# Mutating a nanobody against a Neisseria DUF4878 domain-containing protein

The target, a DUF4878 domain-containing protein from Neisseria: MRILSKSLSTLAVMMLVACSGHSPEDTAKDFTQKSYEGDAEAVIAMIHFPDQEKNKPGVEDMLNGKVKAAVSQQKAYADEYGGIDEISADPAVISGENNDAAQVEVHIRFKQGETKDDNVRLIKTDDGWKVRL

The starting nanobody and first template, numbered sequentially along its chain: QVQLQESGGGLVQAGGSLRLSCAASGRTDSINAMGWFRQAPGKEREFVTAISGFDGYANYADSVKGRFTISRDNAKNTAYLQMNSLKPEDTAVYYCAGDLFTPGYSESSYNYWGQGTQVTVSS

Computed backbone of the complex, before any changes:
Amino acid sequence: MRILSKSLSTLAVMMLVACSGHSPEDTAKDFTQKSYEGDAEAVIAMIHFPDQEKNKPGVEDMLNGKVKAAVSQQKAYADEYGGIDEISADPAVISGENNDAAQVEVHIRFKQGETKDDNVRLIKTDDGWKVRL
Amino acid sequence: QVQLQESGGGLVQAGGSLRLSCAASGRTDSINAMGWFRQAPGKEREFVTAISGFDGYANYADSVKGRFTISRDNAKNTAYLQMNSLKPEDTAVYYCAGDLFTPGYSESSYNYWGQGTQVTVSS
């Protein structure tokens, strides 16, 4: 009986590894944290680019520029309030025919007491959950 | 660094239409989400609608679905709110709001705010 319980635990761990290891809640928190930390490269890597957008010349470069500008302002905002103190996420609201869309409400508290709430939209891809801006 | 300016408010009879505009200026290259909130006298400010500049996803409060339409001209950094079939209950100050990333439902989701424009719907 105890050996069978460990088999079930092993299956759960394998599923987490096979699914690239990130829940939609974890992805939303990481996206939010990296944005306020000014890590534009990490943020860009988390964003879902539809295939039609990837194929247009110059679109990816323009989008990267917009994200870098936005992340810079997010960092400046967070620094004004002393940086992030705490990030938490509500449970994801899952939707779509294949359970491949999610919305996550993320709650941010800054060290100087200001708070923000962000709604992060996500889509599940072959590479895990990605953010839809 | 980013300024939002609403226009298009005014007095209209019930059943009529208005179109609000919100022009963003300044460091607008960091604005993705734009939306509208409204505040009626004696009430808390409430979400009306918002739109993503990235993929055009829009959401609406239940009270305005089917009557209001948000749209956006990214080249002009301007959001529009087309309000049809107006009701006296739509009377409020309408505020434009902007955020760097995704459209949220709460006031705390938005970094930038306009000064508001009055919409009055007479019966």
């Amino acid at each position: 009986m105890r050996i069978l319980s460990k088999s079930l635990s092993t299956l759960a761990v394998m599923m987490l590894v096979a699914c690239s290891g990130h829940s939609p809640e974890d992805t939303a928190k990481d996206f939010t944290q990296k944005s306020y930390e000014g890590d534009a490269e990490a943020v860009i890597a988390m964003i879902h680019f539809p295939d039609q957008e990837k194929n247009k010349p110059g679109v990816e470069d323009m989008l990267n520029g917009k994200v870098k500008a936005a992340v810079s302002q997010q960092k400046a905002y967070a620094d004004e309030y002393g940086g992030i103190d705490e990030i938490s996420a509500d449970p994801a609201v899952i939707s779509g025919e294949n359970n491949d869309a999610a919305q996550v409400e993320v709650h941010i508290r800054f060290k100087q007491g200001e708070t923000k709430d962000d709604n992060v939209r996500l889509i599940k891809t072959d590479d895990g959950w990605k953010v839809r801006l | 660094q980013v300024q939002l300016q609403e226009s298009g408010g005014g007095l209209v009879q019930a059943g009529g239409s208005l179109r609000l505009s919100c022009a963003a200026s300044g460091r607008t290259d960091s604005i993705n989400a734009m939306g509208w909130f409204r505040q009626a006298p004696g009430k808390e400010r409430e979400f009306v609608t918002a739109i993503s500049g990235f993929d055009g996803y829009a959401n609406y409060a239940d009270s305005v679905k089917g009557r209001f339409t948000i749209s956006r001209d990214n080249a002009k950094n301007t959001a529009y709110l087309q309000m049809n079939s107006l009701k006296p209950e739509d009377t409020a100050v309408y505020y434009c709001a902007g955020d760097l990333f995704t459209p949220g439902y709460s006031e705390s989701s938005y970094n930038y705010w306009g000064q508001g424009t009055q919409v009055t719907v007479s019966s």

Every structure and binding effect described here is a computational prediction, not a measurement.

1. Is S109L/Y112K tolerated without loss of predicted affinity? No, affinity drops. In CDR3, S109 hydrogen-bonds to target K116 and D117, and Y112 to target Q73. The leucine only grazes target Q74 and D118, and the lysine finds no lasting partner. The nanobody shifts, gaining contacts around target K66 but breaking the salt bridge from its D99 to target K116, apparently a poor trade.

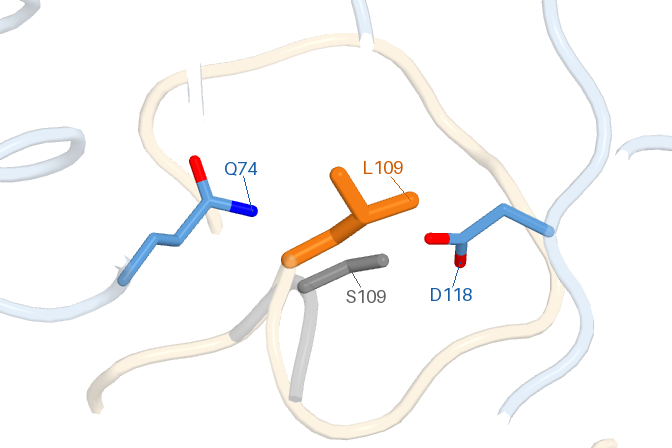
S109L near target Q74 and D118, with the old binder laid onto the new pose (old side chain gray, new orange, target residues blue). The close-ups each come from a single predicted structure, whose polar contacts are dashed; the discussion ignores those that don't recur across predictions.

2. In the computational model, does Y105R/Y110L tighten or loosen the complex? It loosens it greatly. In the template's CDR3, Y105 hydrogen-bonds to target Q103 and rests against target N119, while Y110 just brushes target K116. The candidate cannot be placed reliably on the target, so contacts cannot show which lost tyrosine matters.

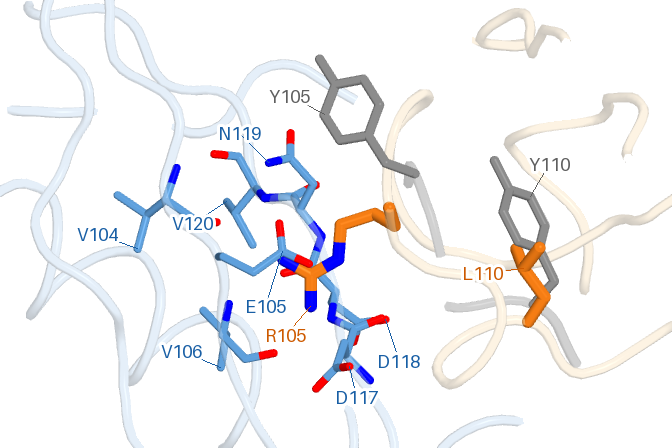
Y105R/Y110L near target E105, D117 and N119, with the variant laid onto the earlier design's pose.

3. Is D55I/Y105R predicted to strengthen or weaken binding? To weaken it severely. D55, in CDR2, forms salt bridges with target R121 and R132, which isoleucine cannot make. That loss may contribute, but no dependable binding arrangement emerges, and Y105R is present again.

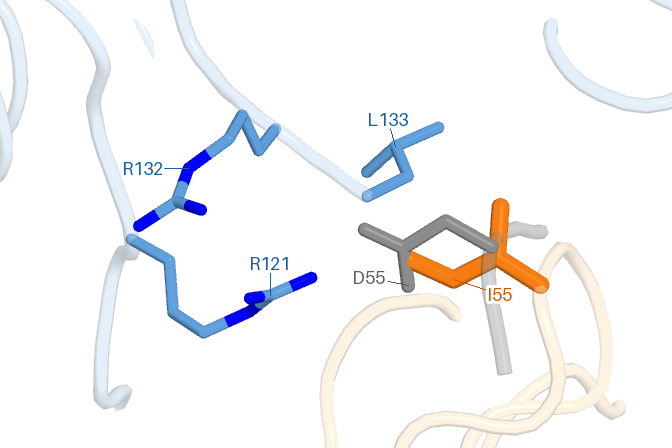
D55I near target R121, R132 and L133.

4. Briefly, what does S108M do to predicted binding? It impairs it. This CDR3 serine holds target D117, on a strand, through hydrogen bonds that include a backbone-to-backbone pairing. Methionine merely lies against D117, and the missing bonds probably explain the decline.

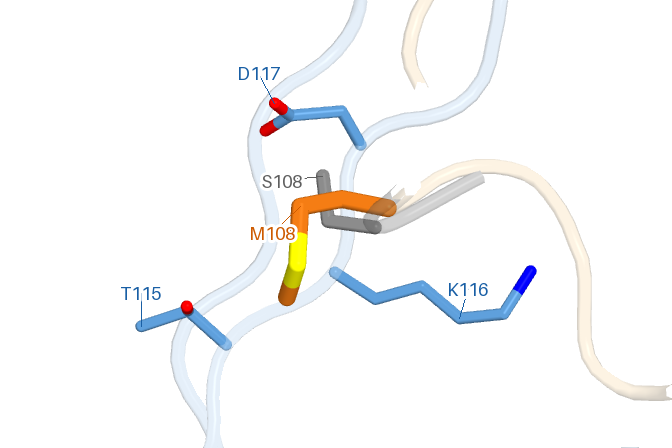
S108M near target T115, K116 and D117.

5. With T102D, is modelled binding tightened or loosened? Loosened, by the look of it. T102, in CDR3, hydrogen-bonds to the backbone of target N119 and leans on target L133. Aspartate keeps only some packing against N119 and brings a negative charge close to target D118, making repulsion a likely cause.

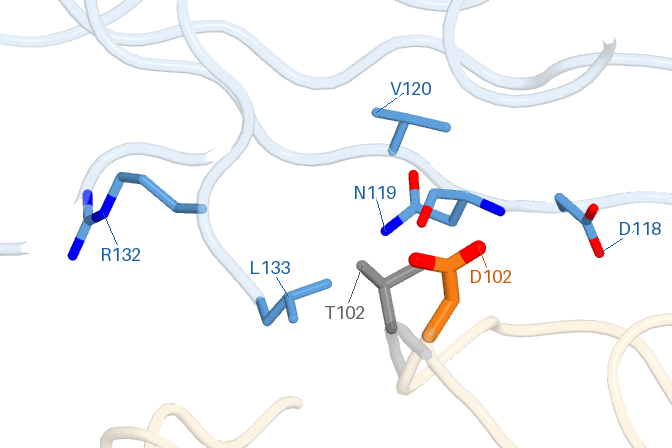
T102D near target D118, N119 and L133.

6. How does P103S/G104W compare with the template in predicted affinity? It falls far short. Both original CDR3 residues only skim target N119. The serine also makes little contact, while the tryptophan reaches target R121. The nanobody moves, parting its D99 from target K116 and its L100 from target Q73 and Q74. The proline and glycine may matter chiefly for the loop's shape.

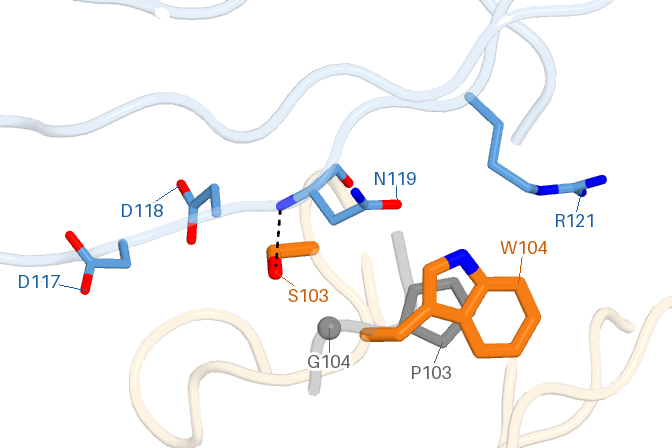
P103S/G104W near target D118, N119 and R121.

7. Is F54Y/Y110K tolerated without loss of computed affinity? No, the loss is large. F54, in CDR2, sits against the hydrophobic target residues F49, L63 and L133, where an added hydroxyl could be unwelcome. Position 110 acquires a positive charge near target K116. With no trustworthy model of this complex, both explanations remain guesses.

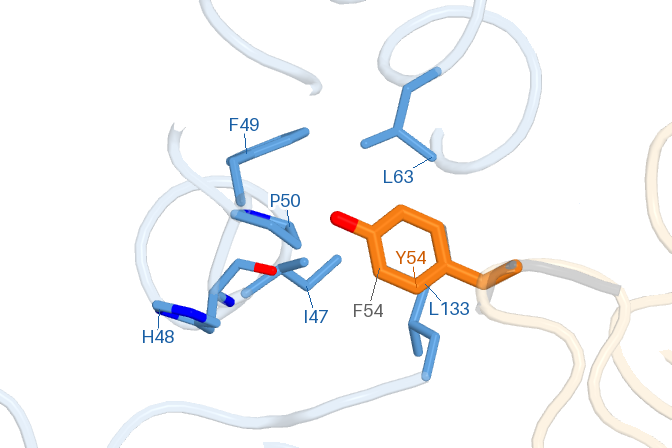
F54Y near target F49, L63 and L133, with the variant laid onto the earlier design's pose.

8. In the model, does Y105K tighten or loosen the complex? Neither, as it is about unchanged, and the template stays. Lysine gives up the tyrosine's contacts with target Q103 and N119 and forms no stable replacement. Those contacts therefore seem dispensable, and losing them is unlikely to explain the earlier Y105R candidates by itself.

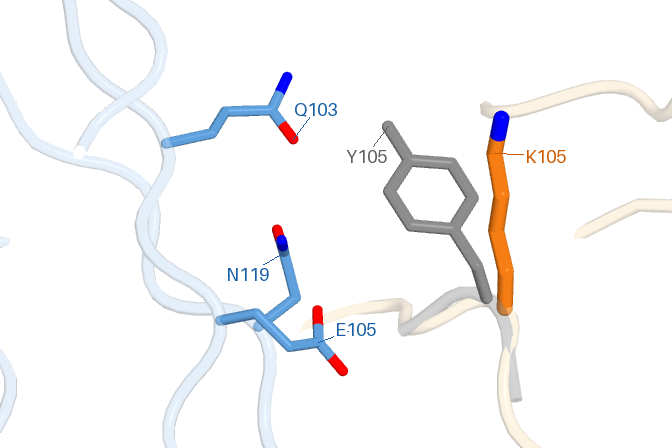
Y105K near target Q103, E105 and N119.

9. Is D29L/T102N predicted to strengthen or weaken binding? To strengthen it, and this candidate becomes the template. D29, in CDR1, hardly meets target K66 and A69, and leucine has no persistent contact. N102 rests against target N119, without the threonine's hydrogen bond but also without aspartate's charge. The contacts do not explain the gain, and neither mutation can be credited alone.

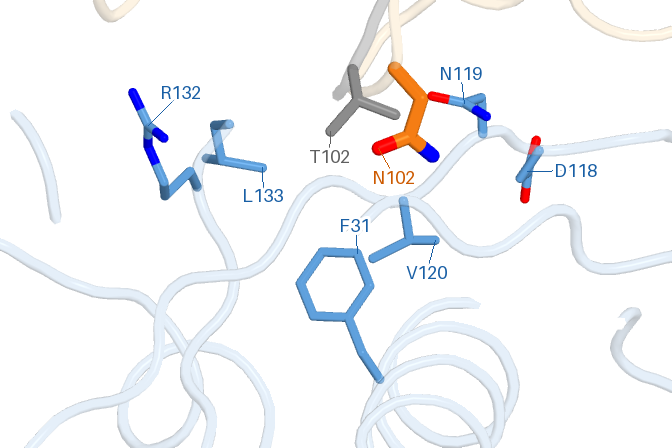
T102N near target F31, D118, N119 and L133.

10. In short, how does Y57S affect predicted binding? It weakens it. This CDR2 tyrosine lies against target R121 and hydrogen-bonds to target Q103. Serine offers only a hydrogen bond to R121, which suggests that the ring's broad surface and reach are worth more here.

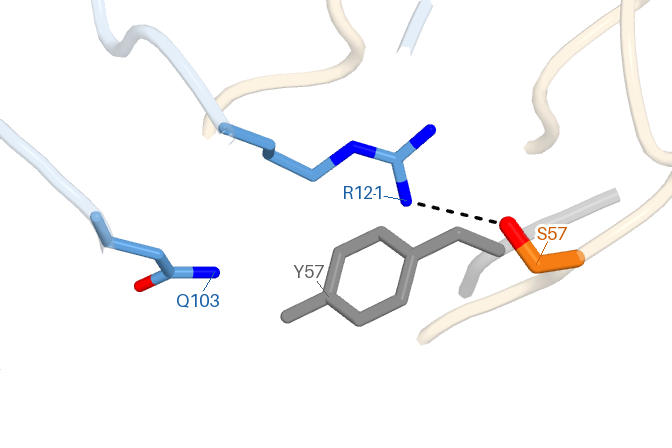
Y57S near target Q103 and R121.

11. With D99M/G104L, is computed binding tighter or looser? Much looser, it appears. Methionine removes an acid from beside target D118, but also ends the salt bridge to target K116 and makes no regular contact. L104 presses against D118, and the nanobody's S108 loses a hydrogen bond to target D117. The lost bridge, added bulk in the loop, or both could be responsible.

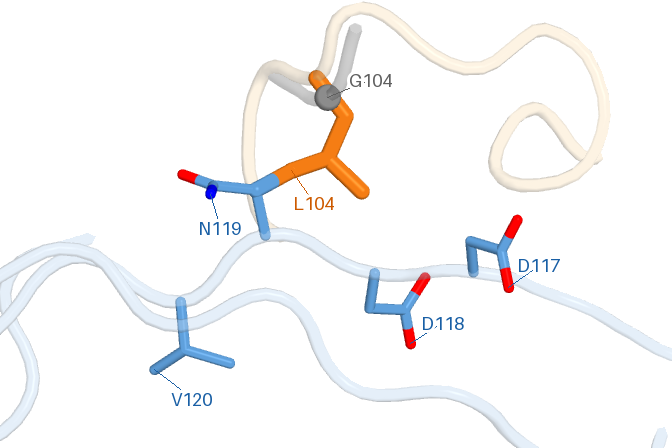
G104L near target D117, D118 and N119.

12. Where does Y57D/F101H stand against the template in predicted affinity? Far below it. F101, in CDR3, nestles among target F31, A70, V71, Q74 and L133, a largely hydrophobic site that plausibly suits histidine less well. Y57D also removes the ring that covers target R121. No credible placement is found, so the two effects cannot be separated.

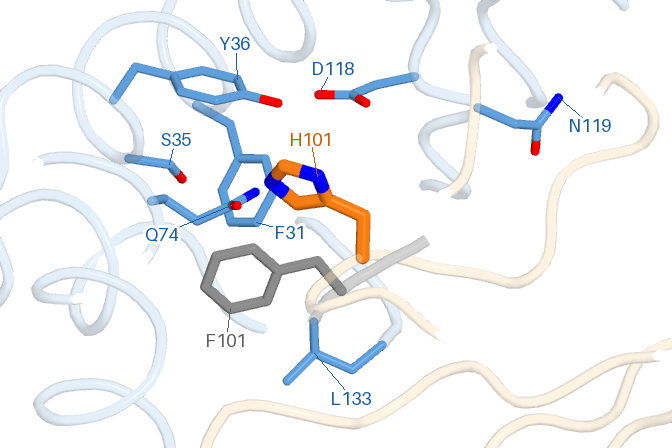
F101H near target F31, Q74 and L133.

13. Is S106K tolerated without loss of predicted affinity? Yes, affinity even improves, and the mutation joins the template. The CDR3 serine scarcely reaches target D117. Lysine lies along that residue and forms a salt bridge with target E105, while the nanobody's N111 gains packing against target K116. A long, positive side chain seems well matched to this acidic patch.

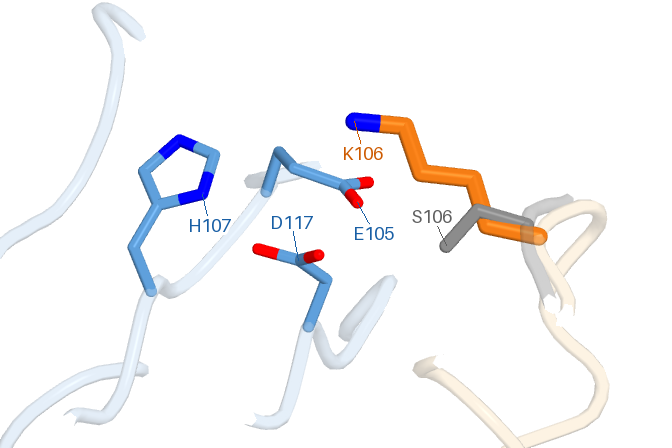
S106K near target E105, H107 and D117.

14. In the computed complex, does S30Q/S108E tighten or loosen the hold? It loosens it sharply. In CDR1, glutamine keeps the serine's packing on target A69 and A70 and its hydrogen bond to target Q73. E108 retains the backbone pairing with target D117, but trades a hydrogen bond for like charges side by side. That repulsion is the likelier cause, despite a new salt bridge from the nanobody's K106 to D117.

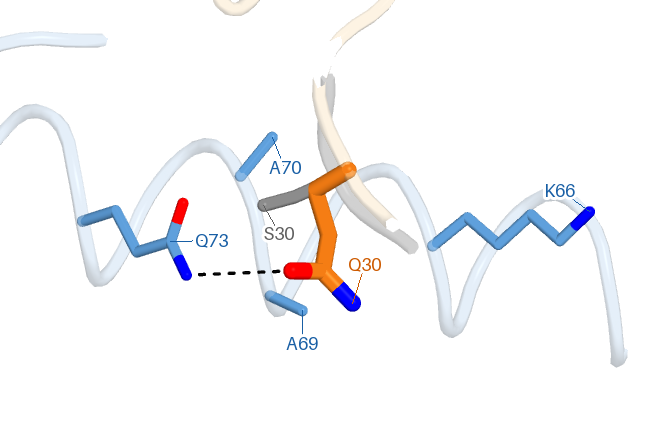
S30Q near target A69, A70 and Q73.

15. Is S52N/N102Y expected to strengthen or weaken binding? To weaken it greatly. In CDR2, asparagine preserves the serine's hydrogen bond to the backbone of target L133. Y102 leaves target N119 for target F31, D118 and V120, while the nanobody's F101 loses its contact with F31. The tyrosine may crowd its neighbour, though S52N cannot be cleared.

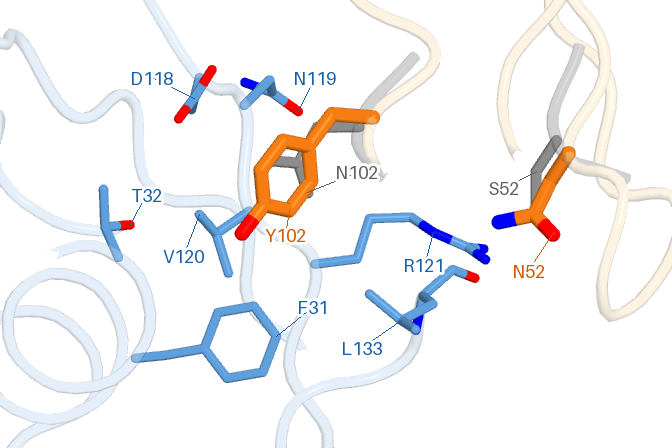
S52N/N102Y near target F31, D118, V120 and L133.

16. Briefly, what is the predicted effect of D55F/S108L on binding? Hardly any, so the template is kept. F55 exchanges the salt bridge to target R121 for broad packing, including target I47, F49 and L63, and a backbone pairing with target L133. L108 keeps the backbone pairing with target D117 but loses the other hydrogen bonding. The nanobody shifts, taking its F54 off target F49 and its Y57 off R121, so gains and losses may cancel.

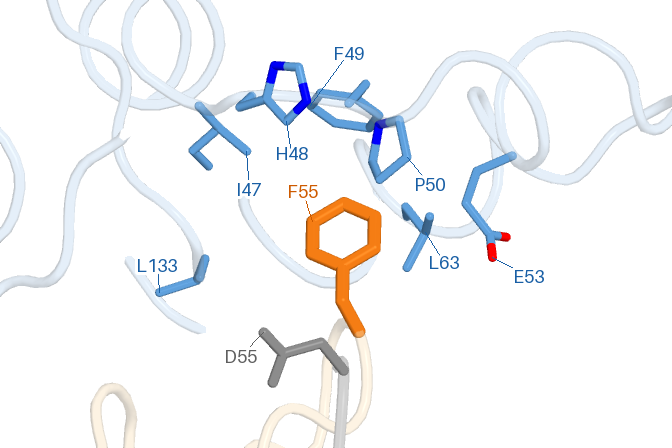
D55F near target I47, F49, L63 and L133.

17. With F101W/Y105R, is modelled binding tightened or loosened? Loosened, it seems. Tryptophan keeps the phenylalanine's partners and adds target S35 and V71. Y105 only grazes target E105 and N119 in this template, and arginine settles on nothing. The contacts do not account for the decline, and either mutation could cause it.

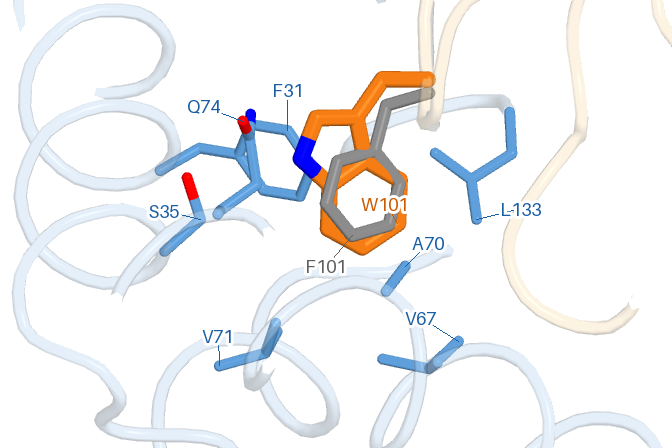
F101W near target F31, S35, A70, V71 and L133.

18. How does N102H/S108T compare with the template in predicted affinity? It outperforms it and is carried forward. Histidine keeps the asparagine's contact with target N119 and extends to target F31, D118 and V120, without displacing the nanobody's F101 from F31. Threonine retains both the backbone pairing and the hydrogen bond to target D117, and adds packing there. Each appears to add surface while preserving existing contacts, though their shares are unknown.

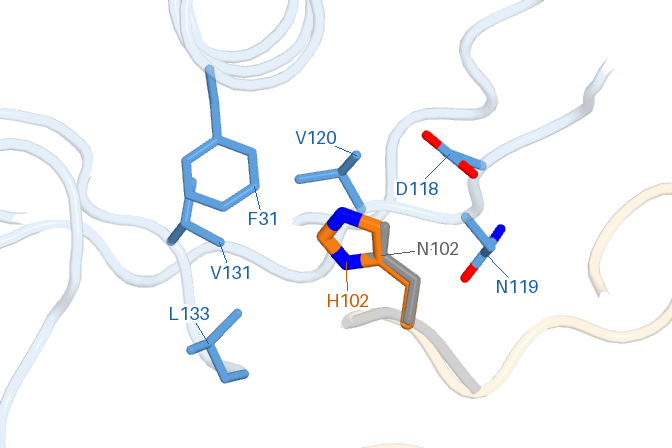
N102H near target F31, D118, N119 and V120.

This last template is the best design overall. It carries D29L/T102H/S106K/S108T, has a confidently modelled interface, and is predicted to bind far better than the starting nanobody.

Its sequence: QVQLQESGGGLVQAGGSLRLSCAASGRTLSINAMGWFRQAPGKEREFVTAISGFDGYANYADSVKGRFTISRDNAKNTAYLQMNSLKPEDTAVYYCAGDLFHPGYKETSYNYWGQGTQVTVSS

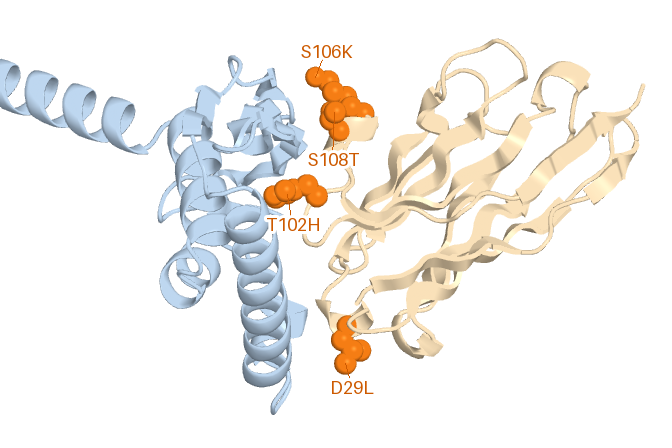
The whole final complex, with the target pale blue, the binder pale orange and side chains that differ from the start as orange spheres.

The predictions favor a binder whose CDR3 follows the target strand from K116 to V120. That means an acid at binder position 99 facing target K116, a lysine at 106 reaching target E105, and a small hydroxyl-bearing residue at 108 that preserves the hydrogen bonds to target D117, supported by S109. At 102, the best design has a histidine, which reaches target F31 and V120 without a negative charge.

The favored designs also keep phenylalanines at binder positions 54 and 101 against the hydrophobic surfaces around target L133, although neither is ever mutated alone. L100 and S30 meet the target helix bearing A70 and Q73, and S52 bonds to the backbone of target L133. Target R121 is served by the ring of binder Y57 and the charge of binder D55. Binder position 105 seems less demanding, since it accepts lysine.

The predictions discourage acids at binder positions 102 and 108, beside target D118 and D117, as well as methionine at 108 and serine at 57. On the weaker evidence of paired mutations, they also disfavor bulk at 104, tyrosine at 102 and arginine at 105. Extra packing is no guarantee of better predicted binding, especially when it displaces a hydrogen bond or salt bridge already in place.